# Substitutions in an antibody Fv against an autoinducer 2-degrading protein

The binder covers a mostly helical surface of the Spirochaetaceae autoinducer 2-degrading protein, where charged side chains lie beside small nonpolar patches. All structures and binding effects here are computed, and confirming them would take experiments.

Target: MIAKPSQLSYRIGMEVRVVTICVKPEYYDQFEEVTAKNHAASLEEPGVVRFDVLKDEQNPGVYALYEMYRDSGAILAHKESRHYKAWRDQVEPMMEHPRHGMDFTLLYPEKTGKD

Starting Fv: VH: QVQLQESGPGLVKPSETLSLTCTVSGGSISLIRYDLGWIRQPPGKGLEWIGSIFHRRSTDYNPSLKSRVTISVDTSKNQFSLKMNSMTAADTAVYYCARTRDDDDDDDDDGSYFGFAYWGQGTLVTVSS VL: QSALTQPPSVSGAPGQRVAISCTGSSALKGEILIAHWYQQLPRTAPKLLIYGNNKRASGVPDRFSGSQSGTSASLVITGLQPEDEADYFCQSYDLLTSESVFGTGTKVTVL

Co-folded model of the target and the binder:
């Protein structure tokens, strides 16, 4: 899929993080409750385009966060936010192991730049 | 190296407004990485959080005090302030300004943000007619 | 409203171990207690000792330690010294109510 880009037709900007989280069984309800508050606050950030909280249908306690940001600066701003730090402090003891984040560049949907 | 110092009147009459200022030295105020807060302690008693100011000058207040408290920041003077209306004798206390930890350290991604790492010396405010 | 209860006092002889509990009193529903601990010497400002339940602030001797389980946290002082005679407070942030809460305080007496 990676085409050789021309410098003028670069699609630039949107960054996606997918964060996989495994939660200890005794904390499923608590995790969902504190994460709902972080979700709501994250959507108020000017750099956050989407912030979806997903639950694995087949594996109890497995969740994913689908986070779409306007740029890499918005990711930094999110991690510096008070609501992120409050969430982090609560949920890290709830996890079976450290959460795993993957960074993506949004390929589709895309808007062709030059007409 | 960050230092905080309270200033303001030591004596306030009942029903008047308390106004205290905290001057920060050893670094510029940056509400992105920490909270600035006010905590008080009546003589011989425990600590009571009054409120905090944080990112985008947002505030949270102790619900029991919320109706009469305002916290603000003046970054050009590197100061933040407490105003508390309708003072009574029950408000006699040592008033502290404080700052939470700077969450920029590599090993502080968990559990560390809301601890108050820096404190002023405290200033006694007596409410007396 | 969240509340953090501590014993009013504990005592020990020099060299002994003392422990101070900090217990959320019914209201940390849907949360874990993340405790920070402060030492307050007479007529001085509080000093941060332990943050994030178990992390020692800079310059704090390793005879101070902290732990947490559920809605309860503990500060332990081993090898008790005369200069440890002070008031000790726990504190936590309640994410669901957006409040910082201090515990009721514990006076440590060195016999």
């Amino acid at each position: 899929m990676i085409a050789k880009p021309s410098q003028l037709s670069y699609r630039i900007g949107m960054e996606v993080r997918v964060v996989t989280i495994c939660v200890k069984p005794e904390y499923y309800d608590q995790f969902e409750e504190v994460t709902a508050k972080n979700h709501a606050a994250s959507l108020e950030e000017p750099g956050v385009v989407r912030f979806d909280v997903l639950k694995d249908e087949q594996n109890p306690g497995v969740y994913a966060l689908y986070e779409m940001y306007r740029d890499s600066g918005a990711i930094l701003a999110h991690k510096e936010s008070r609501h992120y730090k409050a969430w982090r402090d609560q949920v890290e003891p709830m996890m079976e192991h450290p959460r795993h984040g993957m960074d993506f560049t949004l390929l589709y949907p895309e808007k062709t730049g030059k007409d | 190296q960050v230092q905080l110092q309270e200033s303001g009147p030591g004596l306030v009459k009942p029903s008047e407004t308390l106004s205290l200022t905290c001057t920060v030295s050893g670094g510029s105020i940056s509400l992105i990485r920490y909270d600035l807060g006010w905590i008080r302690q009546p003589p011989g008693k425990g600590l009571e959080w009054i409120g905090s100011i944080f990112h985008r000058r947002s505030t949270d207040y102790n619900p029991s005090l919320k109706s009469r408290v305002t916290i603000s920041v003046d970054t050009s003077k590197n100061q933040f302030s407490l105003k508390m209306n309708s003072m009574t004798a029950a408000d006699t206390a040592v008033y502290y300004c404080a700052r939470t930890r700077d969450d920029d350290d590599d090993d502080d991604d968990d559990g560390s943000y809301f601890g108050f790492a820096y404190w002023g010396q405290g200033t006694l405010v007596t409410v007396s007619s | 409203q969240s509340a953090l209860t501590q014993p009013p006092s504990v005592s020990g002889a020099p060299g002994q171990r003392v422990a101070i509990s900090c217990t959320g009193s019914s209201a940390l529903k849907g949360e874990i207690l993340i405790a920070h601990w402060y030492q307050q010497l007479p007529r001085t400002a509080p000093k941060l000792l332990i943050y994030g339940n178990n992390k020692r602030a800079s310059g704090v001797p390793d005879r101070f330690s902290g732990s947490q389980s559920g809605t309860s946290a503990s500060l332990v002082i081993t090898g008790l010294q005369p200069e440890d005679e002070a008031d000790y407070f726990c504190q936590s942030y309640d994410l669901l109510t957006s409040e910082s809460v201090f515990g009721t305080g514990t006076k440590v007496t060195v016999l």

Numbering is sequential along each chain. Binder residues carry VH or VL; the others belong to the target. Each mutant is made from the baseline, the best design so far.

## 1. VH F54L, VL Y93Q

VH F54 rests against R82, while VL Y93 hydrogen-bonds to R82 and contacts A86. The substitutions leave the predicted hold on the target far looser. No reliable pose emerges, so the cost of removing either ring is unclear.

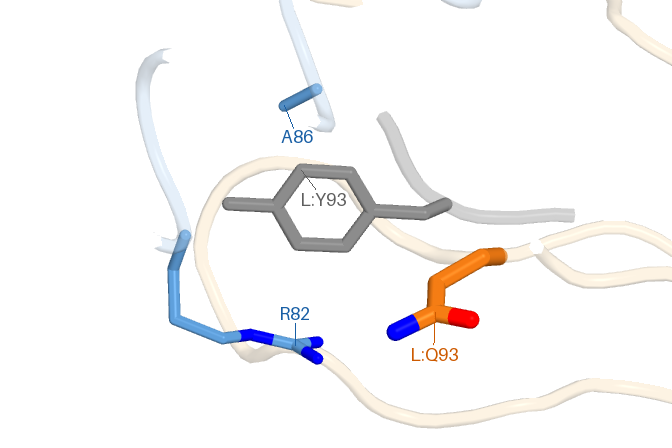
VL Y93Q near R82 and A86, with the old side chain gray, the new one orange and target residues blue. Each close-up shows one of several predicted models, with close polar atoms joined by dashes; the text goes by what most predictions agree on, which may be fewer bonds.

## 2. VH D35N, VL I32L

VH D35 forms a salt bridge with R82; VL I32 sits against Y27, P93 and M94. The mutant is predicted to bind much more weakly than the baseline. Its placement is uncertain, but lost charge or altered branching could be responsible.

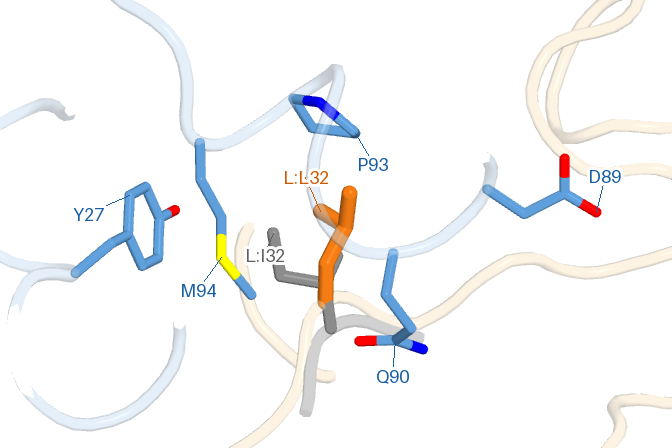
VL I32L, overlaid on the earlier pose, near Y27, Q90, P93 and M94.

## 3. VH G111E, VL Y93W

VH G111 makes a backbone hydrogen bond to D89, and VL Y93 contacts R82 and A86. Checked in silico, the pair looks like a downgrade. Without a dependable pose, repulsion from D89 and crowding by tryptophan remain guesses.

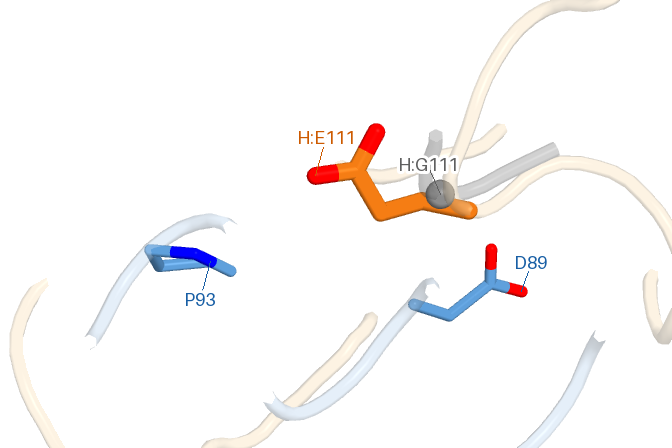
VH G111E near D89 and P93.

## 4. VH F54D, VH D110F

VH F54 contacts R82, and VH D110 lies near E92. Modelled with the target, this mutant seems a stronger binder and becomes the baseline.

VH D54 forms a salt bridge with R82, and VH F110 lies against E92 and P93, although VL Y93 loses its hydrogen bond. Pairing opposite charges and relieving acid-to-acid repulsion may both help.

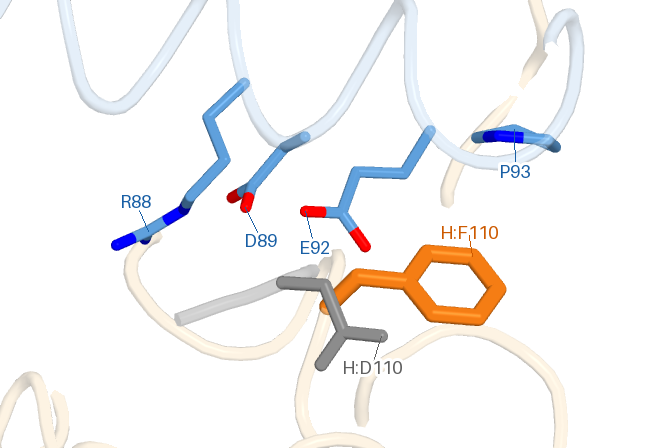
VH D110F near R88, D89, E92 and P93.

## 5. VH R33D, VH F114Y

VH R33 grazes K85, while VH F114 rests on R82 and A86. The prediction is a far worse binder. With no settled pose, the charge reversal and the added hydroxyl are both suspects.

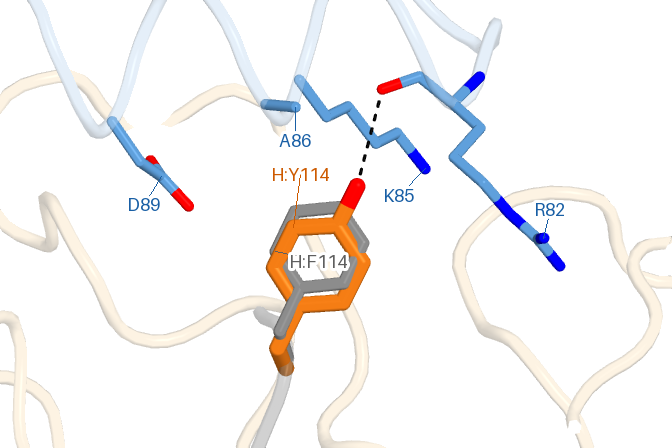
VH F114Y near R82, K85, A86 and D89.

## 6. VH D54G, VL L96Q

VH D54 pairs with R82; VL L96 contacts E33 and makes a backbone hydrogen bond to K37. By computation, this is probably a much worse binder. VH G54 hardly reaches R82. VL Q96 touches K37, but both it and VL L95 lose their backbone bonds there, suggesting that two anchors weaken together.

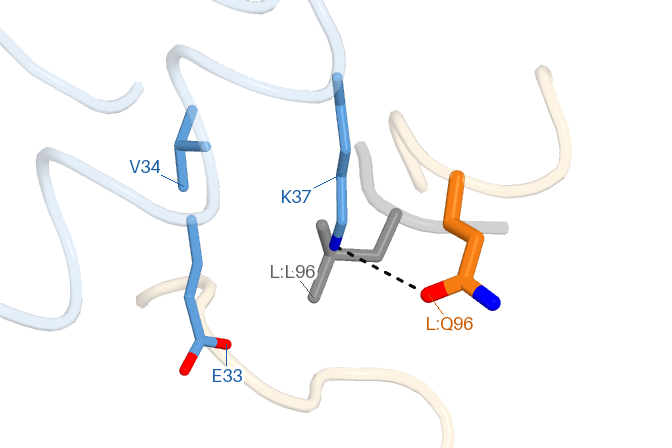
VL L96Q near E33, V34 and K37.

## 7. VH I32V, VH D35I

VH I32 contacts E80 and K85, and VH D35 pairs with R82. The substitutions leave the modelled grip far looser. No pose is trustworthy, though removing an acid beside R82 is a plausible cost.

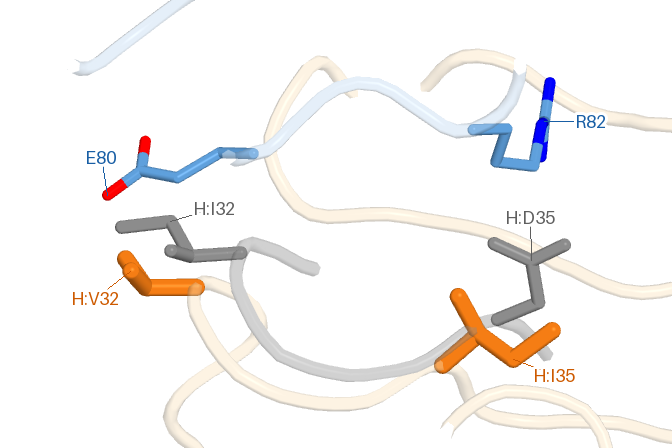
VH I32V and VH D35I near E80 and R82.

## 8. VH D60E, VH Y113K

VH D60 forms a salt bridge with R82, and VH Y113 lies along K85. Against the baseline, the mutant is expected to bind far more weakly. Its position is unresolved; the new lysine might repel K85.

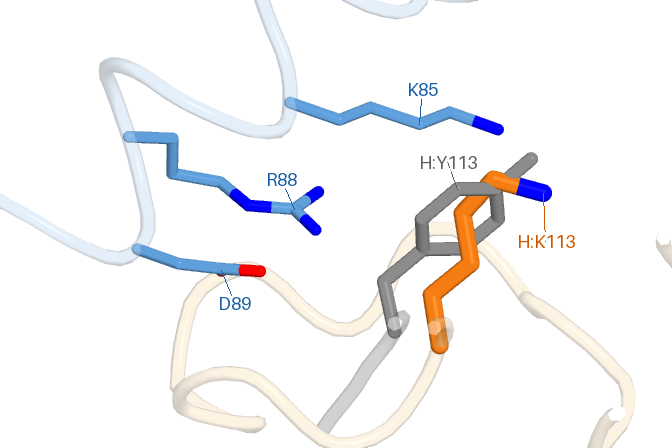
VH Y113K near K85, R88 and D89.

## 9. VL G30H, VL I32D

VL G30 skims Q30, E33 and V34, while VL I32 covers Y27, P93 and M94. In silico, this looks like a large downgrade. VL H30 gains a hydrogen bond to E33, but VL D32 gives up the nonpolar contacts and VH D54 loses R82. Aspartate probably suits that hydrophobic patch poorly.

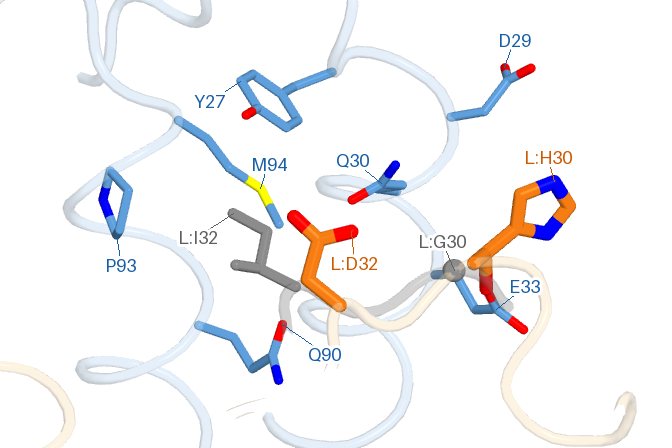
VL I32D and VL G30H near Y27, Q30, E33, P93 and M94.

## 10. VH L31S, VH D60E

VH L31 has no lasting target contact, and VH D60 pairs with R82. The modelled complex suggests a stronger binder, and both substitutions carry forward.

VH S31 remains unengaged. VH E60 keeps the salt bridge and also lies against R82, while VH S58 gains a backbone hydrogen bond to it. Glutamate's extra reach may help, though an indirect effect of the serine is possible. This also points to VH Y113K as the likelier problem in mutant 8.

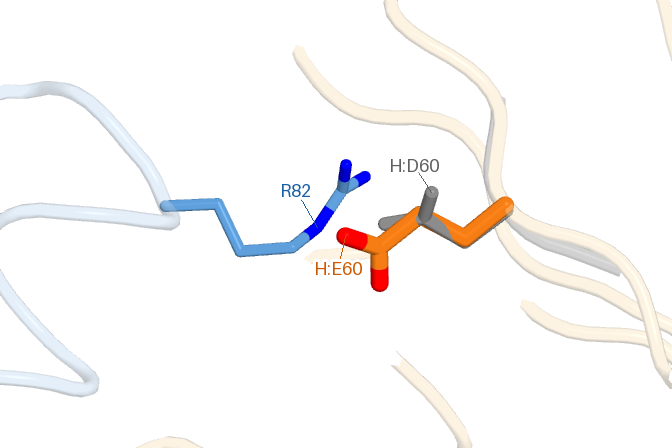
VH D60E beside R82.

## 11. VH T59Q, VL G30Y

VH T59 only brushes R82, as VL G30 does Q30, E33 and V34. The prediction is essentially no change in binding, so the baseline stays. VH Q59 remains peripheral. VL Y30 meets D29 and E33, perhaps offsetting the loss of the VH D54 salt bridge.

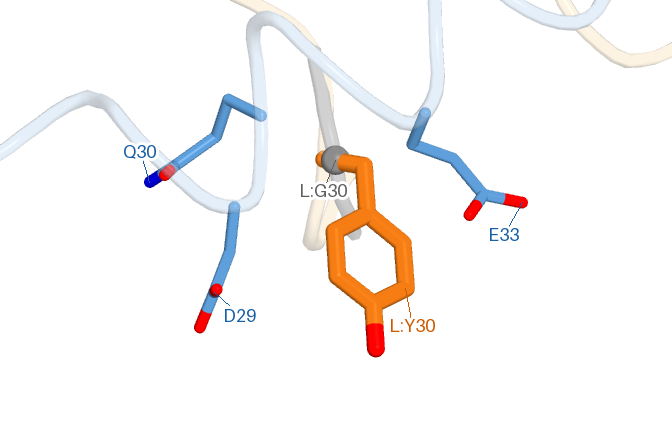
VL G30Y near D29, Q30 and E33.

## 12. VH R56N, VH F114S

VH R56 grazes A77, and VH F114 rests on R82 and A86. The computed verdict is a probable loss of affinity. Neither new residue holds a target contact, and VH D54 loses R82. Serine is likely too small to replace the ring.

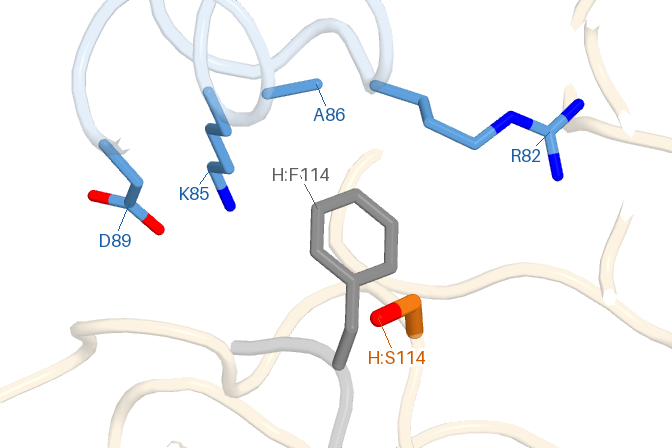
VH F114S near R82, K85, A86 and D89.

## 13. VH D54W, VH D105W

VH D54 and VH D105 form salt bridges with R82 and R88, respectively. The substitutions leave the predicted hold much looser. VH W54 lies against S81 and R82, and VH W105 against K79, which apparently cannot repay the lost charge pairs.

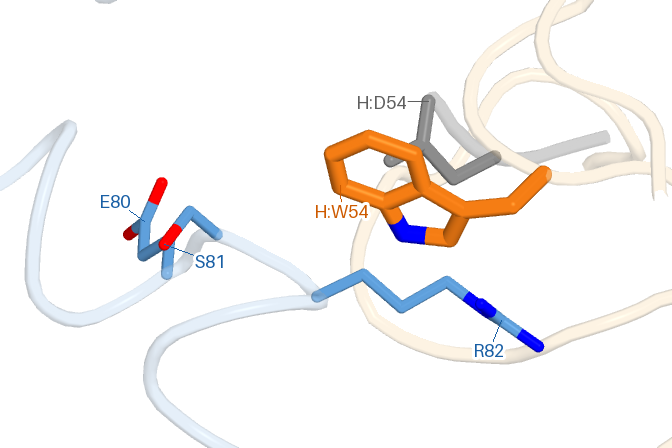
VH D54W near E80, S81 and R82.

## 14. VH I32L, VH D54Q

VH I32 contacts E80 and K85; VH D54 pairs with R82. The mutant is computed to bind more weakly than the baseline. VH L32 preserves the old contacts. VH Q54 still touches R82 and hydrogen-bonds to the E80 backbone, so the missing charge is the likelier cause.

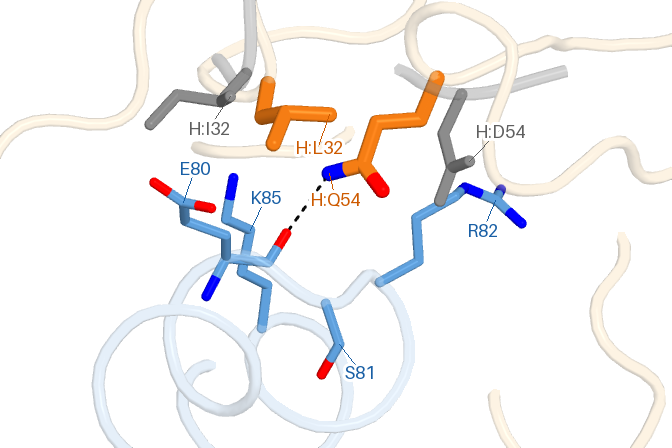
VH D54Q and VH I32L near E80, S81, R82 and K85.

## 15. VH R56K, VL L95D

VH R56 skims A77, while VL L95 nestles among V34, K37, A86 and W87. The in silico check indicates a downgrade. VH K56 gains a salt bridge with E80, but VL D95 retains only A86. Losing leucine's hydrophobic fit probably outweighs the new pairing.

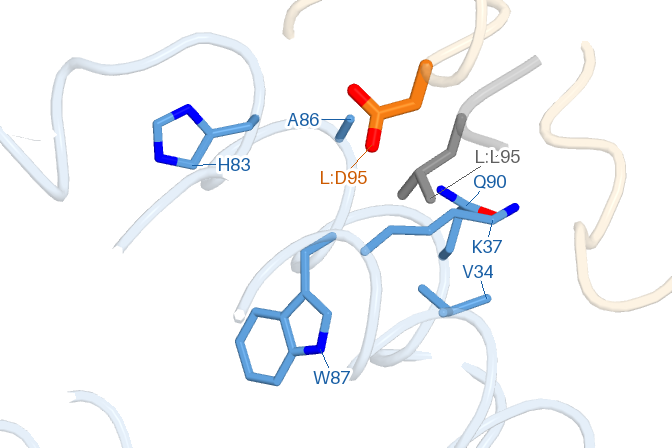
VL L95D near V34, K37, A86 and W87.

## 16. VH R33K, VH G115A

VH R33 lightly touches K85, and VH G115 has no persistent contact. In the model, this mutant appears to bind more strongly and becomes the baseline.

VH K33 just reaches E80 and VH A115 stays off the target, so their own contacts do not explain the gain. A loop shift might: VH D105 gains a hydrogen bond to Y84 and VH D103 a backbone bond to K85, while VH I32 and VH G111 lose theirs to K85 and D89.

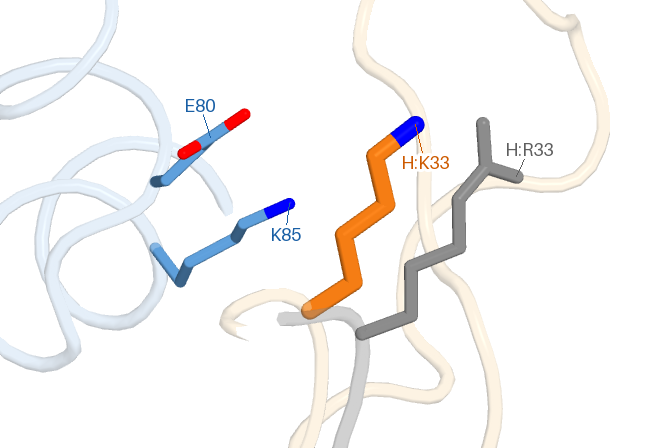
VH R33K near E80 and K85.

## 17. VH S58E, VL I34F

VH S58 hydrogen-bonds to R82 through both backbone and side chain; VL I34 contacts D89 and Q90. The prediction is a much worse binder. VH E58 keeps only the backbone bond, VL F34 loses Q90, and VH D105 leaves Y84. The larger side chains may fit poorly.

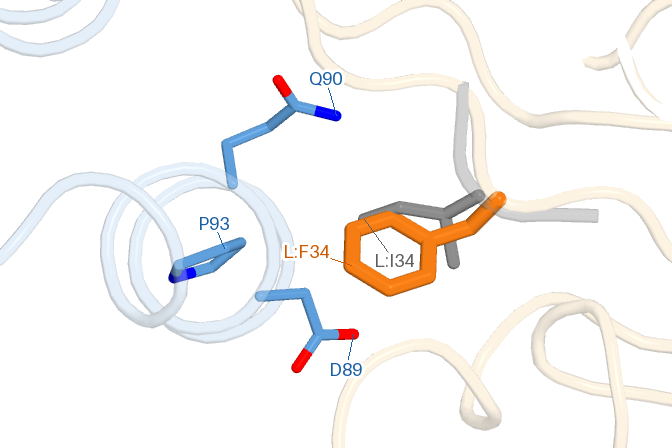
VL I34F near D89, Q90 and P93.

## What this target wants

Mutant 16 is the best overall, with a confidently modelled interface and far better predicted binding than the start. It carries VH L31S, R33K, F54D, D60E, D110F and G115A, with VL unchanged.

Final Fv: VH: QVQLQESGPGLVKPSETLSLTCTVSGGSISSIKYDLGWIRQPPGKGLEWIGSIDHRRSTEYNPSLKSRVTISVDTSKNQFSLKMNSMTAADTAVYYCARTRDDDDDDDDFGSYFAFAYWGQGTLVTVSS VL: QSALTQPPSVSGAPGQRVAISCTGSSALKGEILIAHWYQQLPRTAPKLLIYGNNKRASGVPDRFSGSQSGTSASLVITGLQPEDEADYFCQSYDLLTSESVFGTGTKVTVL

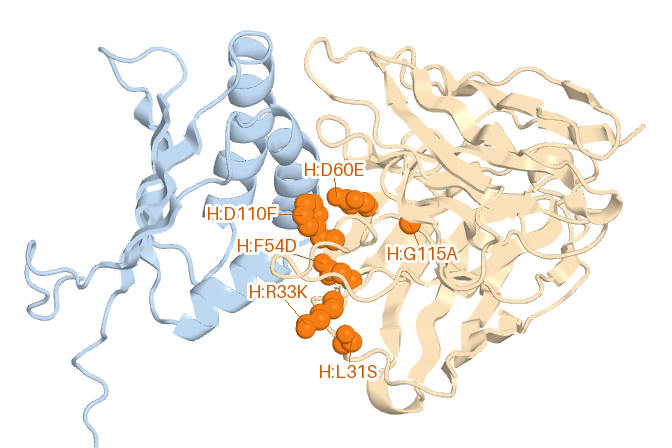
The final complex, with the target pale blue, the binder pale orange and side chains that differ from the start as orange spheres.

The predictions favor acids around R82 at VH 35, 54 and 60, supported by serine at VH 58. In the final model, VH D35 and VH E60 make the salt bridges, while VH D54 simply lies against the arginine. Further acids, VH D103 and VH D105, engage K85, R88 and R99.

They also favor aromatic rings at VH 110, 113 and 114 along the helical stretch from R82 to E92. Aliphatic side chains suit VL: VL I32 covers Y27, P93 and M94, VL I34 meets D89 and Q90, and VL L95 and VL L96 cover V34 while their backbones bond to K37.

The predictions disfavor removing the acids around R82, putting charge on the nonpolar patches, or trading the rings at VH 113 and 114 for polar side chains. Because substitutions come in pairs, each single-position preference remains an inference.